# Mutating a minibinder against glutaredoxin C4

The target was glutaredoxin C4 from Mesangiospermae.

Target sequence: MKMLRWSMFITLTLLTVLPFLFENGTEASNSASAFVQNAIYSNRITIFSKSYCPYCLRAKRVFVELNEQPFVIELDLRDDGYQIQGVLLDLIGRRTVPQVFVYGKHIGGSDDLSAAVQSGELQKLLKSS

Starting binder: MSEEEREERRIKLEIHLRRLRESREEVREMYENGDGSREQFEADDRYYASQINMAKAQLRALD

Predicted starting complex, target first:
Amino acid sequence: MKMLRWSMFITLTLLTVLPFLFENGTEASNSASAFVQNAIYSNRITIFSKSYCPYCLRAKRVFVELNEQPFVIELDLRDDGYQIQGVLLDLIGRRTVPQVFVYGKHIGGSDDLSAAVQSGELQKLLKSS
Amino acid sequence: MSEEEREERRIKLEIHLRRLRESREEVREMYENGDGSREQFEADDRYYASQINMAKAQLRALD
């Protein structure tokens, strides 16, 4: 049955080529993804930021005033900043800055951080070592 | 450093300097619109003034 054999070849080729194509994109995305995961889970506080952004400056000041030293990633100063923003979009559905993580938990952006401070949830989370 | 690399760095610094100036203006507007305290605005304004001066010095170093 000639058509069945061709159909199996096409599907097998598609399956082997598709993972290869995704693997190349996945490898570039995995490099940035591995960096993002390491940044989030190896640090108590991680802020994805742009150095010129006023709301990013406010987010950093929140932690300084709490006597905390955040790990800050300035996306605008990195060659791979766009790739990192793409990873954030895939991971949390947002590519905007700031994006704040505490003990691996996504707090959110500027408004979310403000709300977490006002409710006391941020201070509670920072005490749970 | 090649002339192409120096030109690329100059362009990046000029974009960064423009962004810093725009952000400095933005924090003033935020304060004038009641967003944030005077102390917060003054701290932000000092930050941008410092960053602008550093970017200008880096541009001068490139000739």

All structures and binding changes described here were computed, and none was measured in the lab.

1. R19K/L20Y/Y48D was predicted to bind far worse than the starting design, our template. The binder's Arg19, Leu20 and Tyr48 had all packed on the target's Tyr52, with Tyr48 also hydrogen bonding to its backbone and touching target Leu57. The variant had no reliable pose. Burying a charged aspartate in place of a ring was a plausible cost, though the mutations were not tested separately.

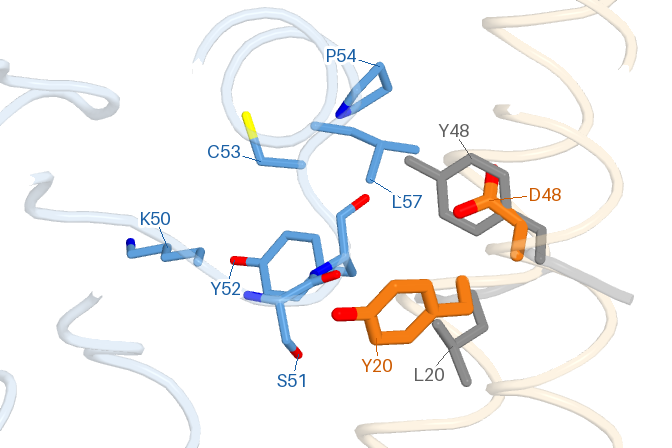
Y48D and L20Y overlaid on the template's pose near target Tyr52 and Leu57, with old side chains gray, new ones orange and target residues blue. Only one of the repeated predictions is pictured each time, with dashes for its possible hydrogen bonds; a bond that most other predictions lack is treated as absent in the text.

2. H16N/M30T/D35W was expected to reduce affinity sharply, and the model could not place the binder with confidence. Binder His16 had only grazed the target, but Met30 had covered target Pro54 and Tyr55, and the binder's loop residue Asp35 had held target Arg58 through a salt bridge and a backbone hydrogen bond. Threonine has less reach than methionine, and tryptophan cannot pair charges.

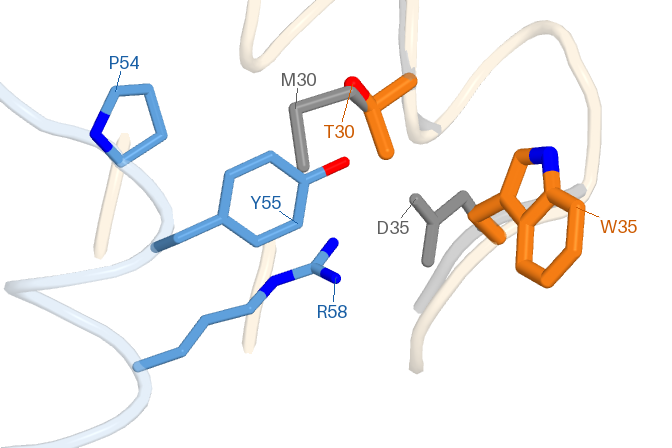
M30T and D35W overlaid on the template's pose beside target Pro54, Tyr55 and Arg58.

3. For R19V/E26F/Y47D, predicted binding was much weaker. In the template, binder Arg19 lay on target Tyr52, Glu26 on target Pro54, and Tyr47 on target Leu57 while hydrogen bonding to the target's Ser51 backbone. Aspartate is a poor partner for leucine, but with no dependable pose the cause stayed uncertain.

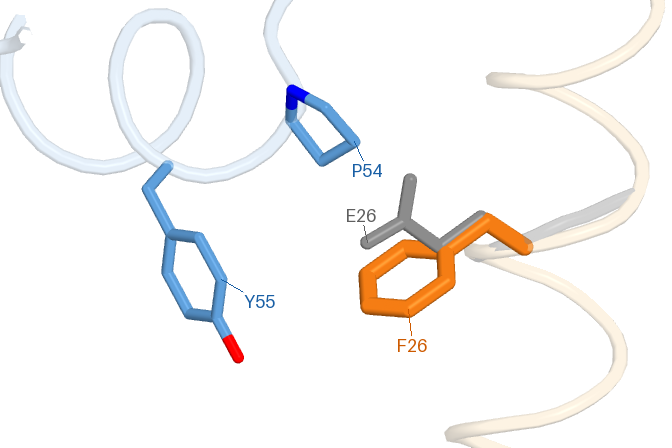
E26F overlaid on the template's pose near target Pro54 and Tyr55.

4. S23I/D44N underperformed badly in silico, again without a convincing pose. Binder Ser23, in the first helix, had hydrogen bonded to the target's Tyr52 backbone and touched its Pro54, where a branched isoleucine may not fit. In the second helix, asparagine removed the charge with which binder Asp44 had paired with target Arg61.

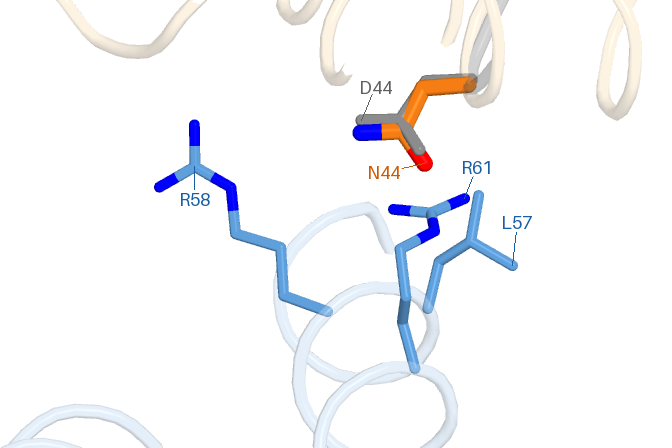
D44N overlaid on the template's pose near target Leu57, Arg58 and Arg61.

5. D35N/D44S/Y47R was predicted to impair binding severely, and no trustworthy complex emerged. It removed both binder acids that had formed salt bridges with target Arg58 and Arg61, and replaced the ring on target Leu57 with an arginine. That probably left the binder electrostatically mismatched to this positive patch.

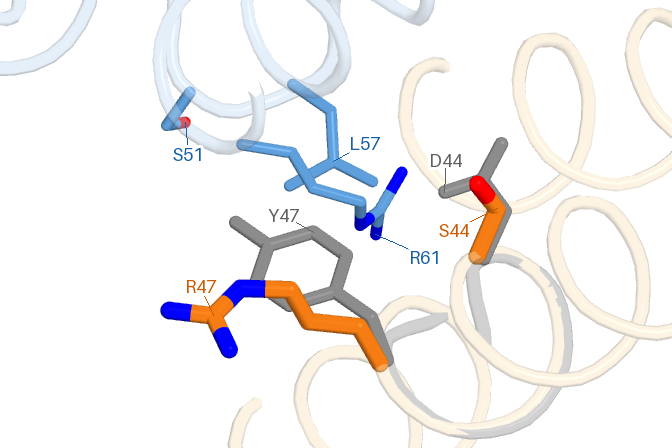
Y47R and D44S overlaid on the template's pose near target Ser51, Leu57 and Arg61.

6. R19D/M30L was predicted to bind much worse. Binder Asp19 still touched target Tyr52, but Leu30 gave up methionine's packing on target Pro54 and Tyr55 and merely brushed target Arg58. Binder Asp35 also lost its backbone hydrogen bond to that arginine. Leucine seemed a poor stand-in for the longer, more flexible methionine, though the charge reversal at 19 may also have mattered.

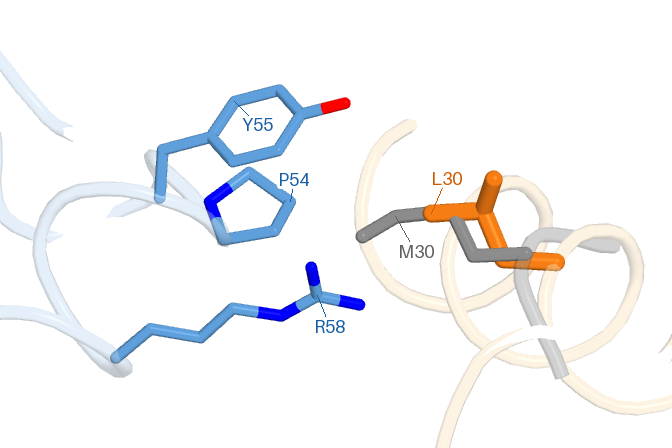
M30L with target Pro54, Tyr55 and Arg58.

7. A43N/Y47W was expected to reduce affinity greatly. Binder Asn43, like the alanine, hardly reached target Arg61. Trp47 stayed on target Leu57 but lacked the hydrogen bond to target Ser51. Binder Asp44 gained a salt bridge with target Arg58, while Asp35 lost its backbone bond there. The bulkier ring may have disturbed the fit, but these exchanges did not clearly explain so large a drop.

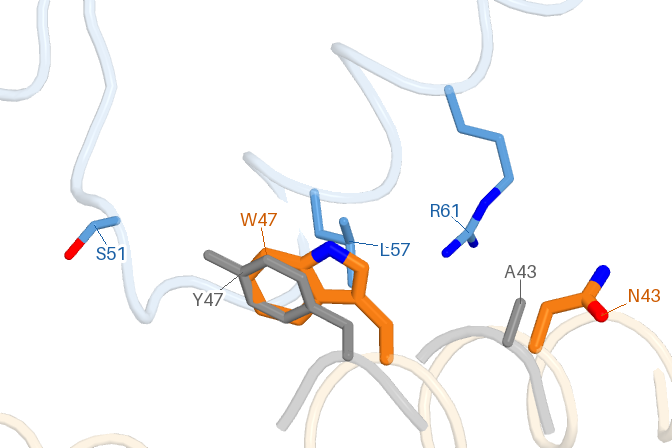
Y47W and A43N with target Ser51, Leu57 and Arg61.

8. With R19L/V27I/M30L, predicted binding was weaker. Binder Leu19 and Ile27 kept their predecessors' contacts with target Tyr52 and Pro54, respectively. Leu30 again left that proline, and binder Asp35 again lost its backbone bond to target Arg58. The repetition suggested that methionine suited position 30 better.

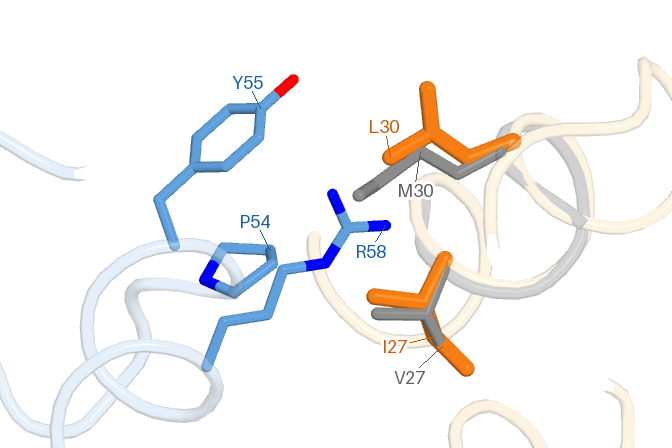
M30L and V27I with target Pro54, Tyr55 and Arg58.

9. E26Q/A43L/Y48F was predicted to bind better and became the template. Binder Gln26 stayed on target Pro54, and Leu43 packed against target Arg61, which alanine had scarcely reached. Phe48 lost tyrosine's hydrogen bond but added Pro54 to its contacts with target Tyr52 and Leu57. Binder Asp44 gained a salt bridge with target Arg58, and Tyr47 lost its bond to target Ser51. Broader nonpolar packing may have outweighed the lost hydrogen bonds, although no single mutation could be credited.

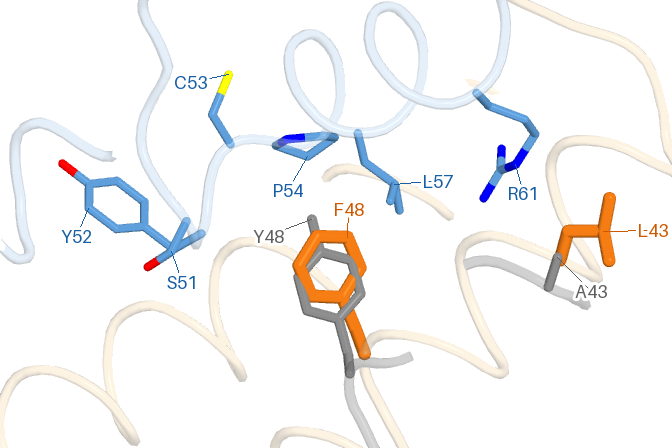
Y48F and A43L with target Tyr52, Pro54, Leu57 and Arg61.

10. R19M/L43Q left predicted binding essentially unchanged, so the template stayed. Binder Met19 still lay on target Tyr52, and Gln43 on target Arg61. Binder His16 gained packing and a hydrogen bond with Tyr52, while Phe48 lost that tyrosine and Ser23 stopped packing on target Pro54. Positions 19 and 43 appeared to accept other long side chains.

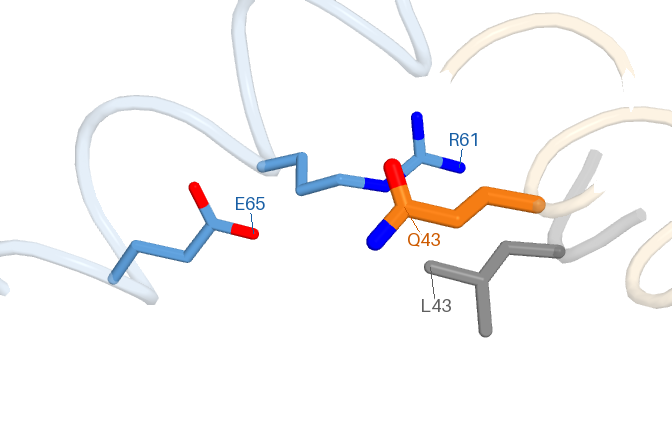
L43Q with target Arg61 and Glu65.

11. S23T/F48L fell far short of the template in silico and had no credible pose. Binder Ser23 and Phe48 had both met target Tyr52 and Pro54, and Phe48 also touched target Leu57. Threonine's extra methyl may have crowded this spot, or leucine may have failed to fill the ring's place.

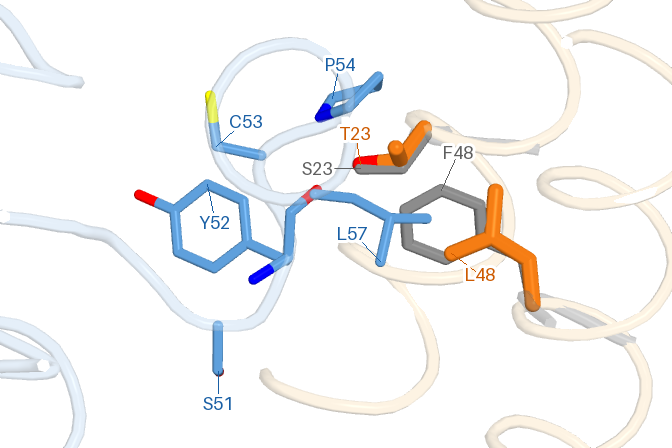
S23T and F48L overlaid on the template's pose near target Tyr52, Pro54 and Leu57.

12. H16R/S23D/Q40E was predicted to impair binding heavily, leaving the binder's placement unresolved. Binder His16 had been peripheral, and Gln40 had rested on target Arg58. Aspartate at 23 would put a charge beside the target's Tyr52 backbone and Pro54, a likely liability among the three changes.

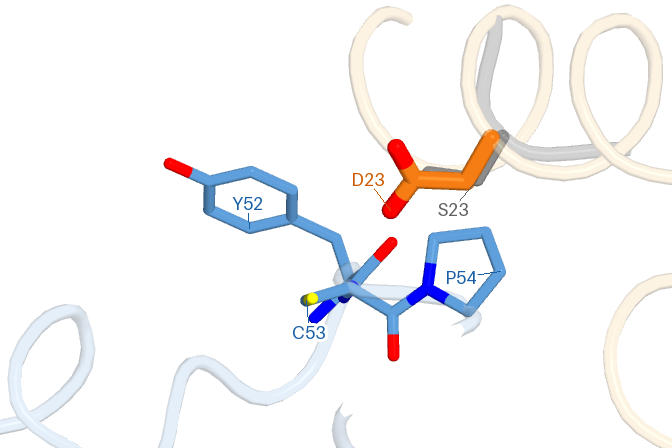
S23D overlaid on the template's pose near target Tyr52, Cys53 and Pro54.

13. L20F/D35G was expected to reduce affinity. Binder Phe20 kept leucine's contact with target Tyr52. In this template, binder Asp35 had packed on and hydrogen bonded to target Tyr55 as well as gripping target Arg58. Glycine surrendered nearly all of this, and binder Met30 slipped off target Pro54. The lost loop anchor seemed the likelier cause.

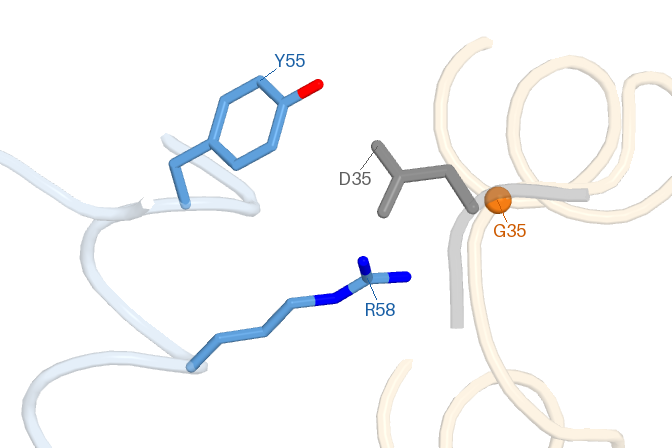
D35G with target Tyr55 and Arg58.

14. Predicted binding was far weaker for H16N/R19D/V27I. The contacts did not explain it: binder Asn16 remained marginal, Asp19 touched target Tyr52, and Ile27 touched target Pro54. Both variants carrying R19D had now fared very poorly, so an acid here may be unwelcome, perhaps because of the target's Asp76 and Asp79.

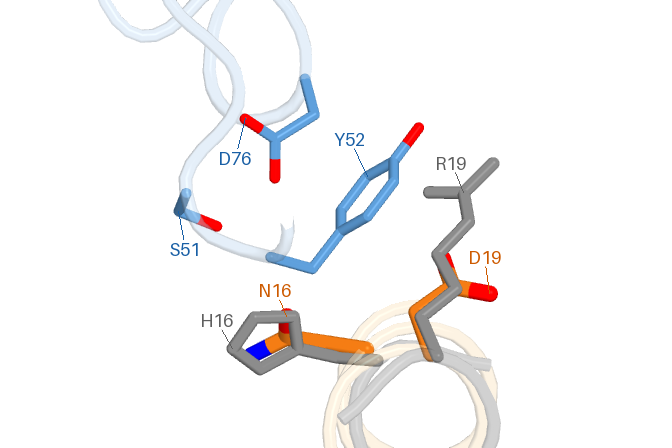
R19D and H16N with target Ser51, Tyr52 and Asp76.

15. Q26R/G36F was predicted to bind far worse. Binder Arg26 made no lasting contact where glutamine had packed on target Pro54. Phe36, in the binder's loop, settled on target Arg58, which glycine had only skimmed, but the pose shifted. Binder Ser23 and Met30 both left Pro54, and Asp35 lost its bond to target Tyr55. One new contact apparently could not repay that disruption.

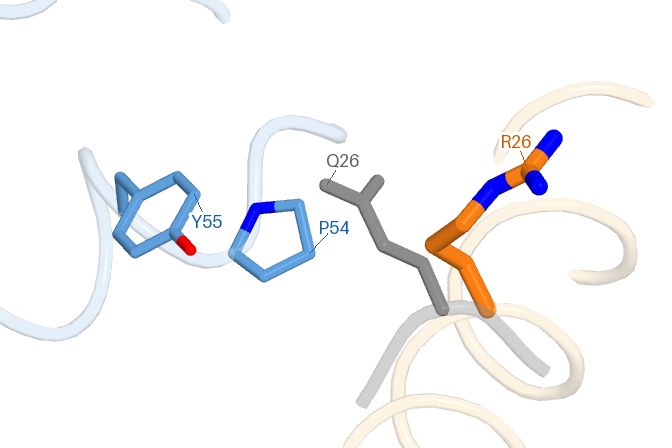
Q26R with target Pro54 and Tyr55.

16. S23A/Y47H was predicted to improve binding and became the template. Binder Ala23 traded serine's hydrogen bond for packing on target Tyr52 and kept target Pro54, while His47 stayed on target Leu57. Since variants with isoleucine, threonine or aspartate at 23 had all lost their pose, small size probably mattered more there than a hydroxyl. Either mutation, or both, could have supplied the gain.

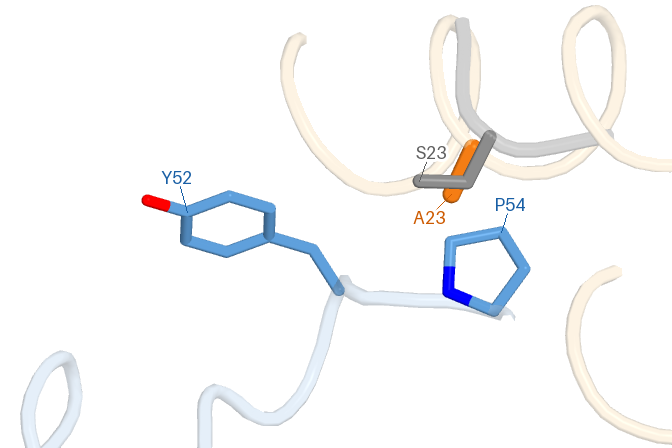
S23A with target Tyr52 and Pro54.

The best design therefore carried S23A/E26Q/A43L/Y47H/Y48F. It was predicted to bind far better than the start, with a confidently modelled interface that also included a salt bridge from binder Lys12 to target Asp79.

Final binder: MSEEEREERRIKLEIHLRRLREAREQVREMYENGDGSREQFELDDRHFASQINMAKAQLRALD

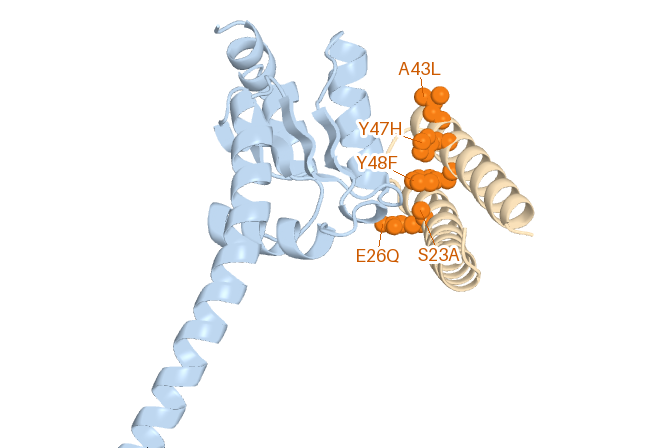
The final complex, with the target pale blue, the binder pale orange and side chains that differ from the start as orange spheres.

What did this target want? The predictions favored close packing over its Tyr52, Pro54 and Leu57. On the binder, that meant a small residue at 23, phenylalanine at 48, methionine at 30 and a modest ring such as histidine at 47, supported by Arg19, Leu20, Gln26 and Val27. The hydrogen bonds from binder positions 23, 47 and 48 to the target backbone appeared dispensable. The target's Arg58 and Arg61 were best met by aspartates at binder positions 35 and 44, with leucine or glutamine at 43 lying against Arg61.

The predictions disfavored designs that removed those aspartates, put acids at binder positions 19, 23, 47 or 48, enlarged 23, or replaced Met30. Tryptophan at 47 and the pairing of Arg26 with Phe36 also fared poorly. Because every variant combined mutations, each of these preferences remained an inference.